# Nanobody mutations against a gamma-glutamylcyclotransferase family protein

Target, from a Planctomycetaceae bacterium: MFPHDTPDPARTLIFAYGTLMRGECRHQYLDNQQFLGEALTLPKYRLVNCGTYPGLLDAPESGQSVYGEVWAVSAACKRVLDEVEGVDDKLYEARTVQLGSQFAASPVIAYFYLPDASALPVIDPDWRKFSST

Starting nanobody, numbered sequentially: QVQLQESGGGLVQPGGSLRLSCAASGSLLDLNAVGWYRQPPGKQREWVATIVSLGITRYADSVKGRFAISRDNAKNTVYLQMNDLKPEDTAVYYCNAISLFGHSWGQGTQVTVSS

Folding the sequences together gives this model.
Amino acid sequence: MFPHDTPDPARTLIFAYGTLMRGECRHQYLDNQQFLGEALTLPKYRLVNCGTYPGLLDAPESGQSVYGEVWAVSAACKRVLDEVEGVDDKLYEARTVQLGSQFAASPVIAYFYLPDASALPVIDPDWRKFSST
Amino acid sequence: QVQLQESGGGLVQPGGSLRLSCAASGSLLDLNAVGWYRQPPGKQREWVATIVSLGITRYADSVKGRFAISRDNAKNTVYLQMNDLKPEDTAVYYCNAISLFGHSWGQGTQVTVSS
């Protein structure tokens, strides 16, 4: 007879493309969460430089594939991520992102930049190339 | 942790103006964003405006066109200029900052719009 396992809390898949990735300055917020793999978005997005952090934007007609990591996070972690990404402050919006490969059929959430980014520099869609200095 | 202190609240007639100040204990350049929230009497705190480190702003629909958020990096202070004030703008106004370590909040300053 198997004992009942503690039910796994509902987990959310997060696409980290910036400061939350491994080796980046906010990665500590993913401590004890499950890394599922690297991923590219469909070529429908754009990455911009927001200062010391990137912003993800929709670019459905002229976009690029953005590099990132997929993490499975607990409900508690998701709440912390929403807080530090300033979802209530209208800095970022948490919504689904379209990924390729093994994540194409999975509902994965990314944090999309909300402020007007029309004057911000477009950068390489791999934040690691920009942040390595 | 950054500490935030609001000032500039008070009593004003409808159609009047106030400017709120939020003085930060450290450099605004170390913050991802600074913003204002308000808590009307008997209601939950609601978002009003945000300014990011590069100066880009966003506003709640209810205040757009009437309120202007700005920052002075040399004084480490963020301002909320409130024009054409209405009775529904009556609230305690809180400054909030987002940093690497999450949110910091001020103590609040009362704004009362009453004829």
């Amino acid at each position: 007879m198997f004992p009942h396992d503690t039910p796994d809390p509902a987990r959310t898949l997060i696409f980290a493309y910036g400061t939350l990735m491994r080796g980046e300055c906010r990665h500590q917020y993913l401590d004890n969460q499950q890394f599922l793999g690297e991923a590219l978005t469909l070529p429908k997005y754009r990455l911009v430089n927001c200062g010391t952090y990137p912003g993800l934007l929709d670019a459905p007609e002229s976009g690029q594939s953005v590099y990132g990591e997929v993490w499975a996070v607990s409900a508690a972690c998701k709440r912390v991520l929403d807080e530090v990404e300033g979802v209530d402050d209208k800095l970022y919006e948490a919504r689904t992102v379209q990924l390729g490969s093994q994540f194409a059929a999975s509902p994965v959430i990314a944090y999309f930049y909300l402020p007007d980014a029309s004057a911000l520099p477009v950068i390489d869609p791999d934040w690691r190339k920009f942040s390595s200095t | 942790q950054v500490q935030l202190q609001e000032s500039g609240g008070g009593l004003v007639q409808p159609g009047g103006s106030l400017r709120l100040s939020c003085a930060a204990s450290g450099s605004l350049l170390d913050l991802n964003a600074v913003g204002w929230y308000r808590q009307p009497p008997g209601k939950q705190r609601e978002w009003v405006a945000t300014i990011v480190s590069l100066g880009i702003t966003r506003y709640a629909d209810s205040v757009k066109g009437r309120f202007a958020i700005s920052r002075d990096n040399a004084k480490n202070t963020v301002y909320l200029q409130m024009n054409d004030l209405k009775p529904e703008d009556t609230a305690v106004y809180y400054c909030n900052a987002i940093s690497l370590f999450g949110h910091s909040w001020g103590q609040g300053t009362q704004v009362t719009v009453s004829s």

All structures and binding outcomes here were computationally predicted, not measured.

## Asn32→Arg and Ile98→Leu

Neither Asn32 (CDR1) nor Ile98 (CDR3) had definable contacts, since the starting nanobody could not be docked reliably. The double mutant's predicted affinity rose far above the starting design's, making it the reference.

Arg32 formed a salt bridge with target Glu85, hydrogen-bonded to Val84's backbone and lay against Tyr53 and Leu91, despite the positive Arg26 nearby. Leu98 made hydrophobic contact with target Val84. This mutant alone could not apportion the credit.

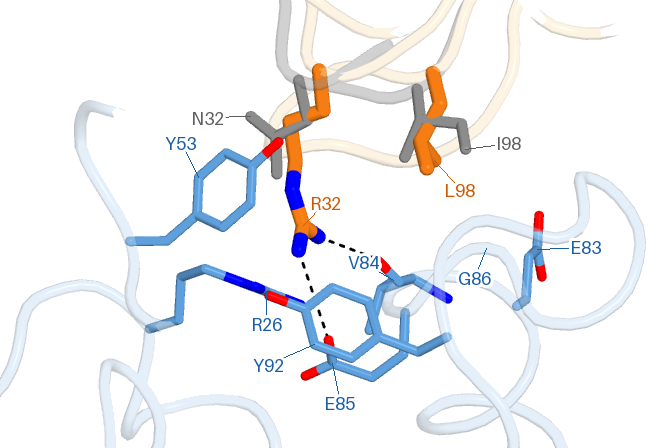
Asn32→Arg and Ile98→Leu near target Arg26, Tyr53, Val84 and Glu85, with old side chains gray, new ones orange and target residues blue. The close-ups each come from a single predicted structure, whose polar contacts are dashed; the discussion ignores those that don't recur across predictions.

## Arg58→Leu

In CDR2, Arg58 touched target Lys90, Leu114 and Pro115 and hydrogen-bonded to Leu114's backbone. The mutant was predicted to bind more tightly and became the reference. Leucine kept only the Pro115 contact, but removing a positive charge beside Lys90 may have outweighed the losses.

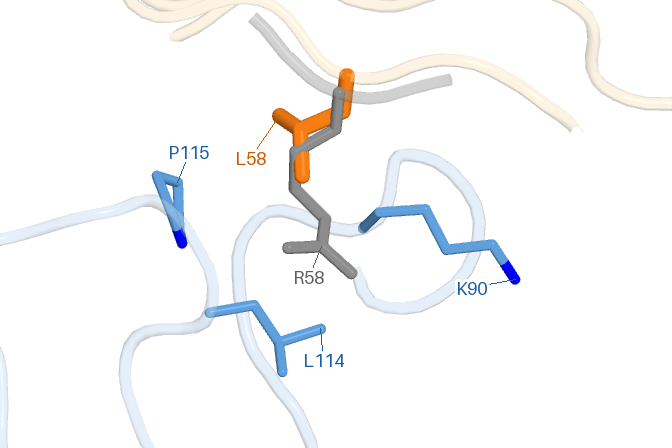
Arg58→Leu with target Lys90, Leu114 and Pro115.

## Phe101→Ile

CDR3's Phe101 only grazed target Gln28 and Tyr29. When isoleucine was modeled, the complex was essentially unaffected, so phenylalanine stayed. Ile101 brushed target Tyr29 and Val84, and contacts shifted elsewhere, but such a glancing side chain apparently contributed little.

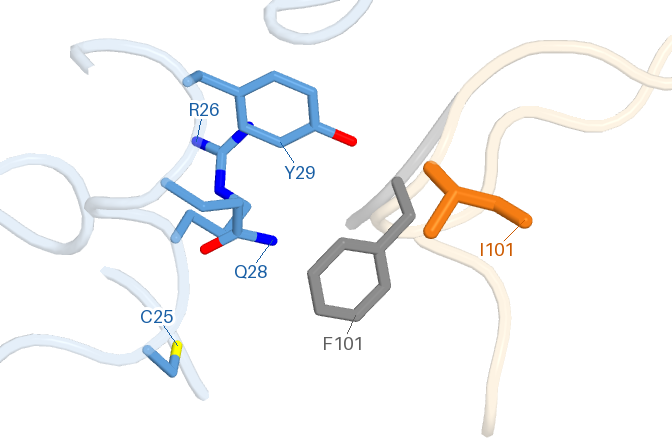
Phe101→Ile with target Arg26, Gln28 and Tyr29.

## Leu98→Ile

Leu98 rested against target Val84. This mutant's affinity probably sank far below the reference's. Isoleucine touched target Asp89 instead, and binder Val52 lost target Leu91. Branching closer to the backbone may have kept it from reaching Val84.

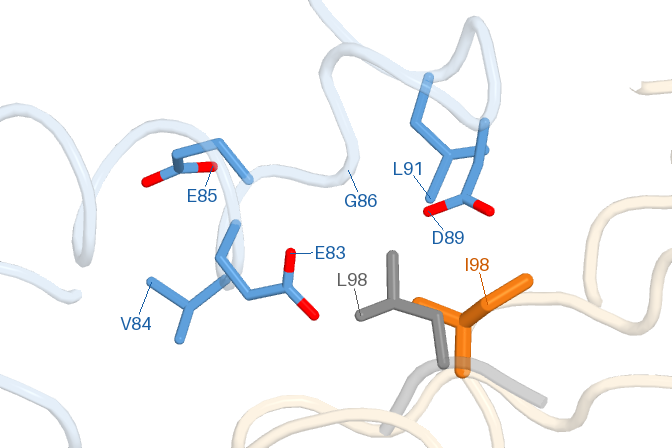
Leu98→Ile with target Val84, Asp89 and Leu91.

## Gly102→Ser

Gly102, in CDR3, skimmed target Val84. Predicted binding was indistinguishable from the reference's, and glycine was retained. Serine found no lasting partner, suggesting a peripheral position.

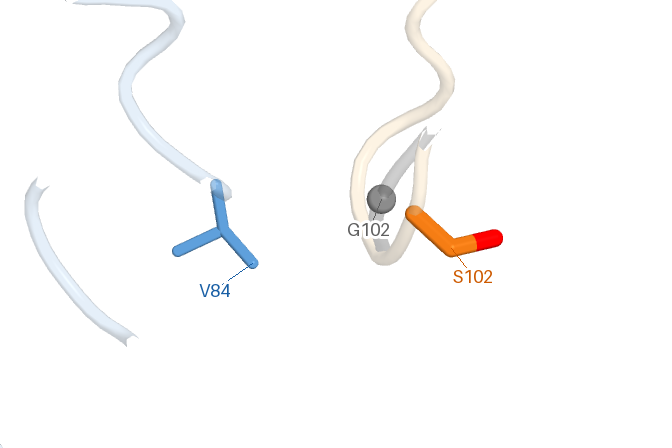
Gly102→Ser with target Val84.

## Leu98→Phe

An aromatic ring replaced the leucine that met target Val84. The modeled complex was severely destabilized. No dependable binding mode emerged, perhaps because the rigid ring was too bulky for the site.

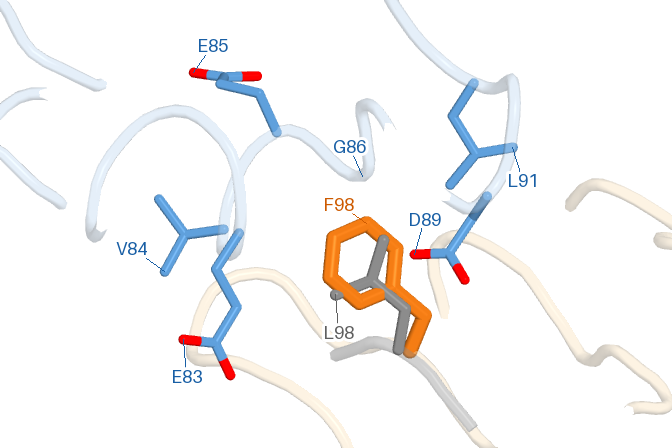
Leu98→Phe with target Val84, Asp89 and Leu91.

## Arg32→Asn and Leu98→Ile

These reversions replaced both the arginine bridging to target Glu85 and the leucine against Val84. Predicted affinity fell far below the reference's, and the nanobody no longer docked convincingly. Binder Leu58, the only mutation left, apparently could not sustain the interface.

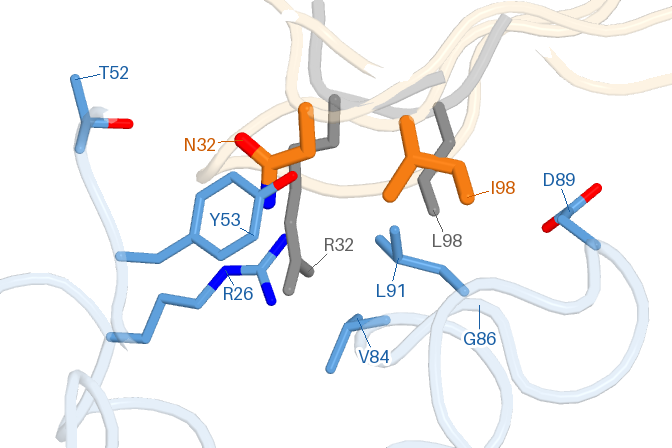
Arg32→Asn and Leu98→Ile with target Arg26, Tyr53, Val84 and Asp89.

## Thr50→Lys and Asn96→Phe

Thr50 (CDR2) hydrogen-bonded to the backbone of target Asp89, a residue that Asn96 (CDR3) lightly touched. The mutant was expected to bind much more loosely than the reference.

Both replacements kept those contacts, and new ones appeared elsewhere, but binder Tyr37, Trp47 and Ile56 lost target Asp88, Lys90 and Pro115, respectively. The added bulk may have displaced the nanobody, though neither mutation could be blamed individually.

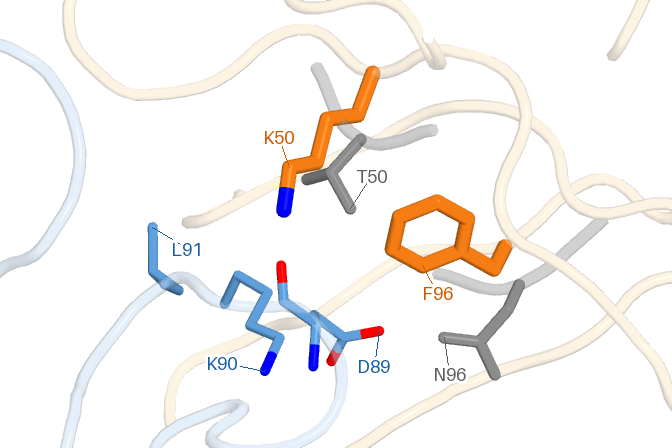
Thr50→Lys and Asn96→Phe with target Asp89, Lys90 and Leu91.

## Ile56→Lys

CDR2's Ile56 lay against target Pro115 and Asp116. With lysine modeled, the complex was strongly destabilized and had no reliable arrangement. Although Asp116 offered an opposite charge, hydrophobic cover for the proline probably mattered more.

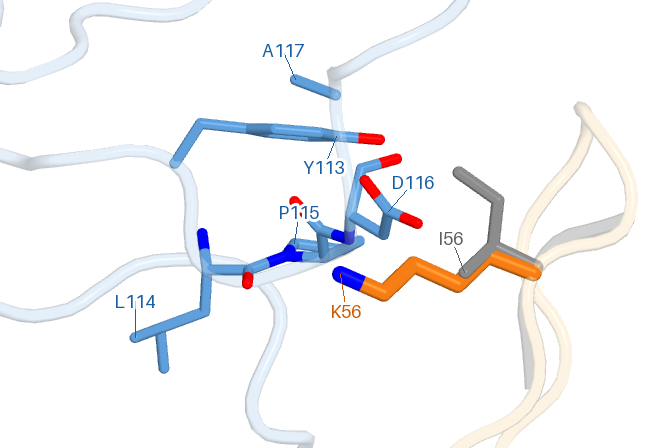
Ile56→Lys, overlaid on the reference's pose, with target Pro115 and Asp116.

## Thr50→Ser

This mutation removed a methyl group from the threonine bonded to target Asp89's backbone. The mutant's affinity probably dropped below the reference's. Serine merely brushed Asp89, although binder Leu58 gained target Lys90. Threonine's methyl may have held the hydroxyl in position for hydrogen bonding.

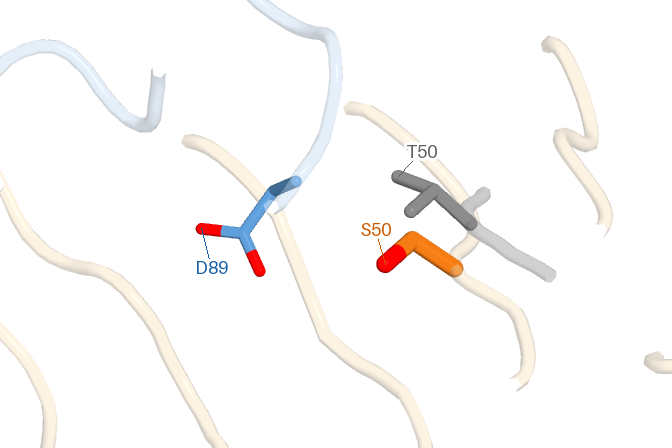
Thr50→Ser with target Asp89.

## Asn96→Gln

Asn96 made only faint contact with target Asp89. Predicted binding was much looser with glutamine. The longer amide touched Asp89 just as faintly, so the contacts did not explain the drop.

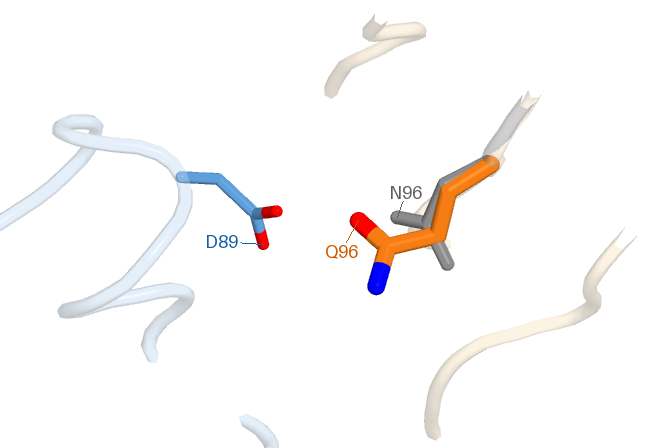
Asn96→Gln with target Asp89.

## Leu98→Tyr

Tyrosine took the place of the leucine beside target Val84. The modeled complex was greatly destabilized, with no credible docking. Together with the isoleucine and phenylalanine results, this suggested a site that selected for leucine's shape rather than hydrophobicity alone.

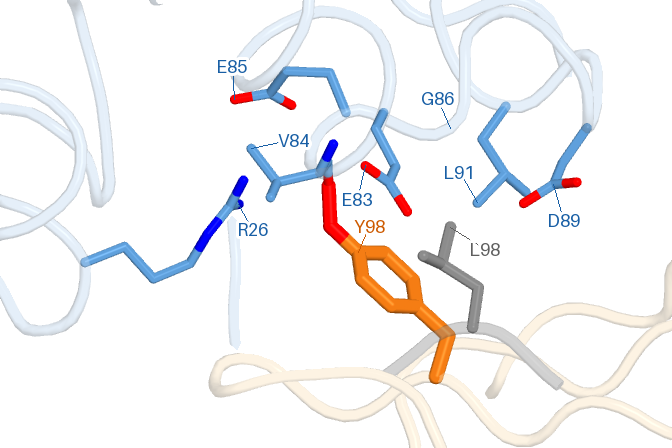
Leu98→Tyr with target Val84, Asp89 and Leu91.

## Phe101→Ser

Phe101 still sat at the fringe of target Gln28 and Tyr29. The mutant's affinity probably stayed level with the reference's, and phenylalanine was kept. Serine grazed Tyr29 and Val84 as isoleucine had, implying that neither size nor polarity mattered much in this background.

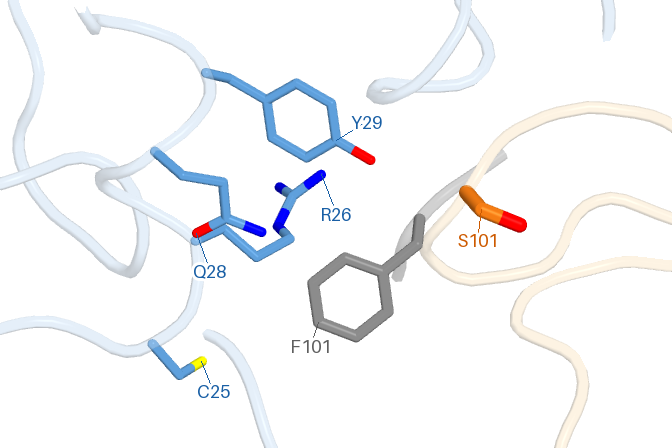
Phe101→Ser with target Arg26, Gln28 and Tyr29.

## Arg32→Asn

Arg32 engaged target Tyr53, Val84, Glu85 and Leu91 while sitting close to Arg26. Reverting it alone left predicted binding about the same, and arginine stayed.

Asparagine retained only the Tyr53 contact. Arginine's salt bridge may have been offset by repulsion from Arg26. Since reverting position 98 alone had been so costly, Leu98 probably supplied most of the original gain.

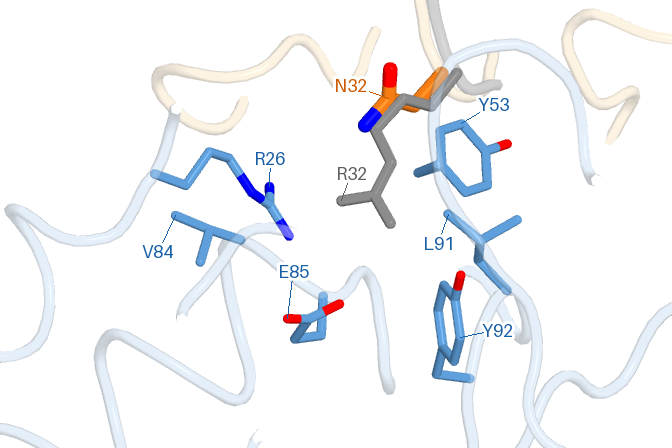
Arg32→Asn with target Arg26, Tyr53, Val84 and Glu85.

## Ile56→Trp

Ile56 covered target Pro115 and Asp116. When tryptophan was modeled, the complex was stabilized, and this mutant became the reference.

Trp56 kept both partners, and its broad ring plausibly covered the proline better than isoleucine or lysine could. Elsewhere, binder Leu100 gained target Tyr53, while binder Tyr37, Val52 and Leu54 lost contacts with target Asp88, Leu91 and Cys50, respectively.

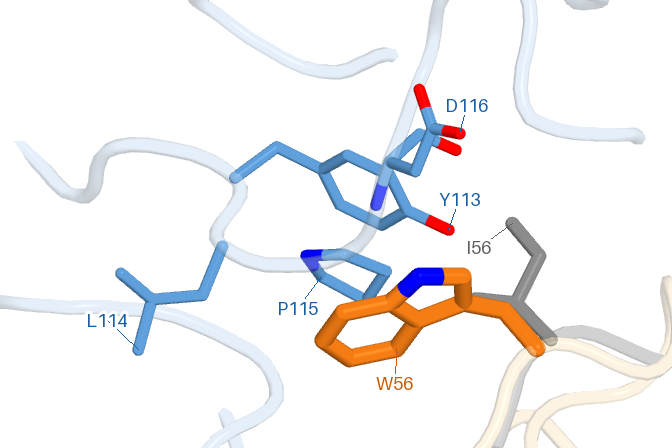
Ile56→Trp with target Tyr113, Pro115 and Asp116.

## Arg32→Tyr and Leu54→Ile

Arg32 still held its salt bridge to target Glu85, and CDR2's Leu54 touched target Leu120. Predicted affinity sank far below the new reference's.

Tyr32 met target Arg26 and Tyr53 but lost the salt bridge, while Ile54 kept Leu120 and added Tyr113. Despite some gains elsewhere, binder Leu100 lost target Tyr53, and Phe101 lost Arg26 and Tyr29. That disturbance of CDR3 may explain the drop, but either mutation could have caused it.

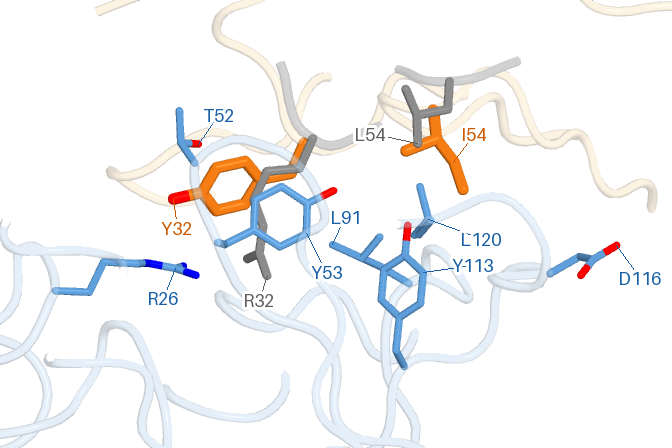
Arg32→Tyr and Leu54→Ile with target Arg26, Tyr53, Tyr113 and Leu120.

## Phe101→Asn

In the Trp56 reference, Phe101 nestled against target Arg26 and Tyr29, with its backbone hydrogen-bonded to Tyr29. The mutant was predicted to bind far more loosely.

Asparagine hydrogen-bonded to Tyr29 but lost the ring's packing, and a restored bond from binder Tyr37 to target Asp88 did not compensate. Isoleucine and serine had been tolerated when Phe101 hardly reached the target, so the ring probably mattered only once it was seated.

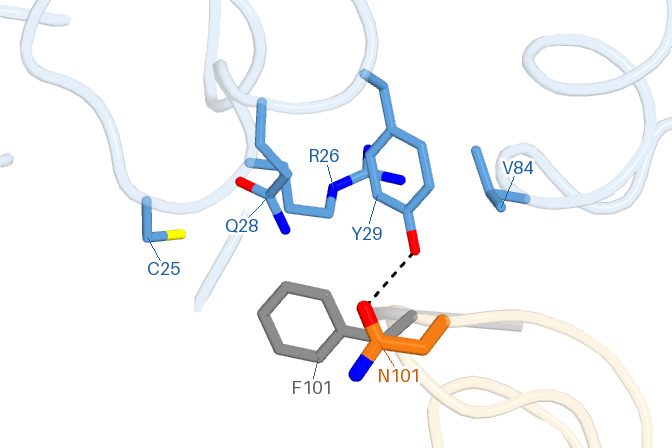
Phe101→Asn with target Arg26, Gln28 and Tyr29.

## What this target wants from a binder

The best design carried Asn32→Arg, Ile56→Trp, Arg58→Leu and Ile98→Leu. It was predicted to bind far better than the starting nanobody, with moderate confidence in the modeled interface.

Final sequence: QVQLQESGGGLVQPGGSLRLSCAASGSLLDLRAVGWYRQPPGKQREWVATIVSLGWTLYADSVKGRFAISRDNAKNTVYLQMNDLKPEDTAVYYCNALSLFGHSWGQGTQVTVSS

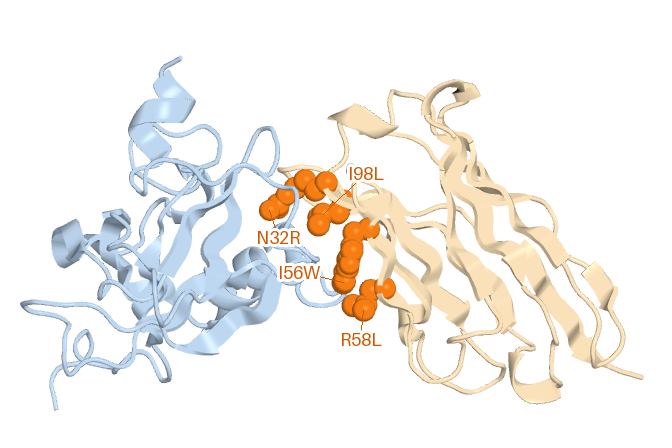
The whole final complex, with the target pale blue, the nanobody pale orange and side chains that differ from the start as orange spheres.

The predictions favored shape-matched hydrophobic side chains: leucine at binder position 98 against target Val84, tryptophan at 56 over Pro115 and Asp116, and leucine at 58 beside Lys90. With Trp56 present, they also favored phenylalanine at 101 against Arg26 and Tyr29.

Around target Asp89, they favored keeping the compact, polar Thr50 and Asn96. Binder Tyr37 and His103 also hydrogen-bonded to Asp89, while Trp47 met target Lys90 and Leu100 met Arg26 and Tyr53, though none of these four was mutated. Arg32 made many contacts, yet asparagine did about as well.

The predictions argued against isoleucine or aromatics at 98, lysine at 56, arginine at 58, serine at 50, glutamine at 96 and, in the final background, asparagine at 101. Lys50 with Phe96 and Tyr32 with Ile54 were also disfavored, but were tested only as pairs.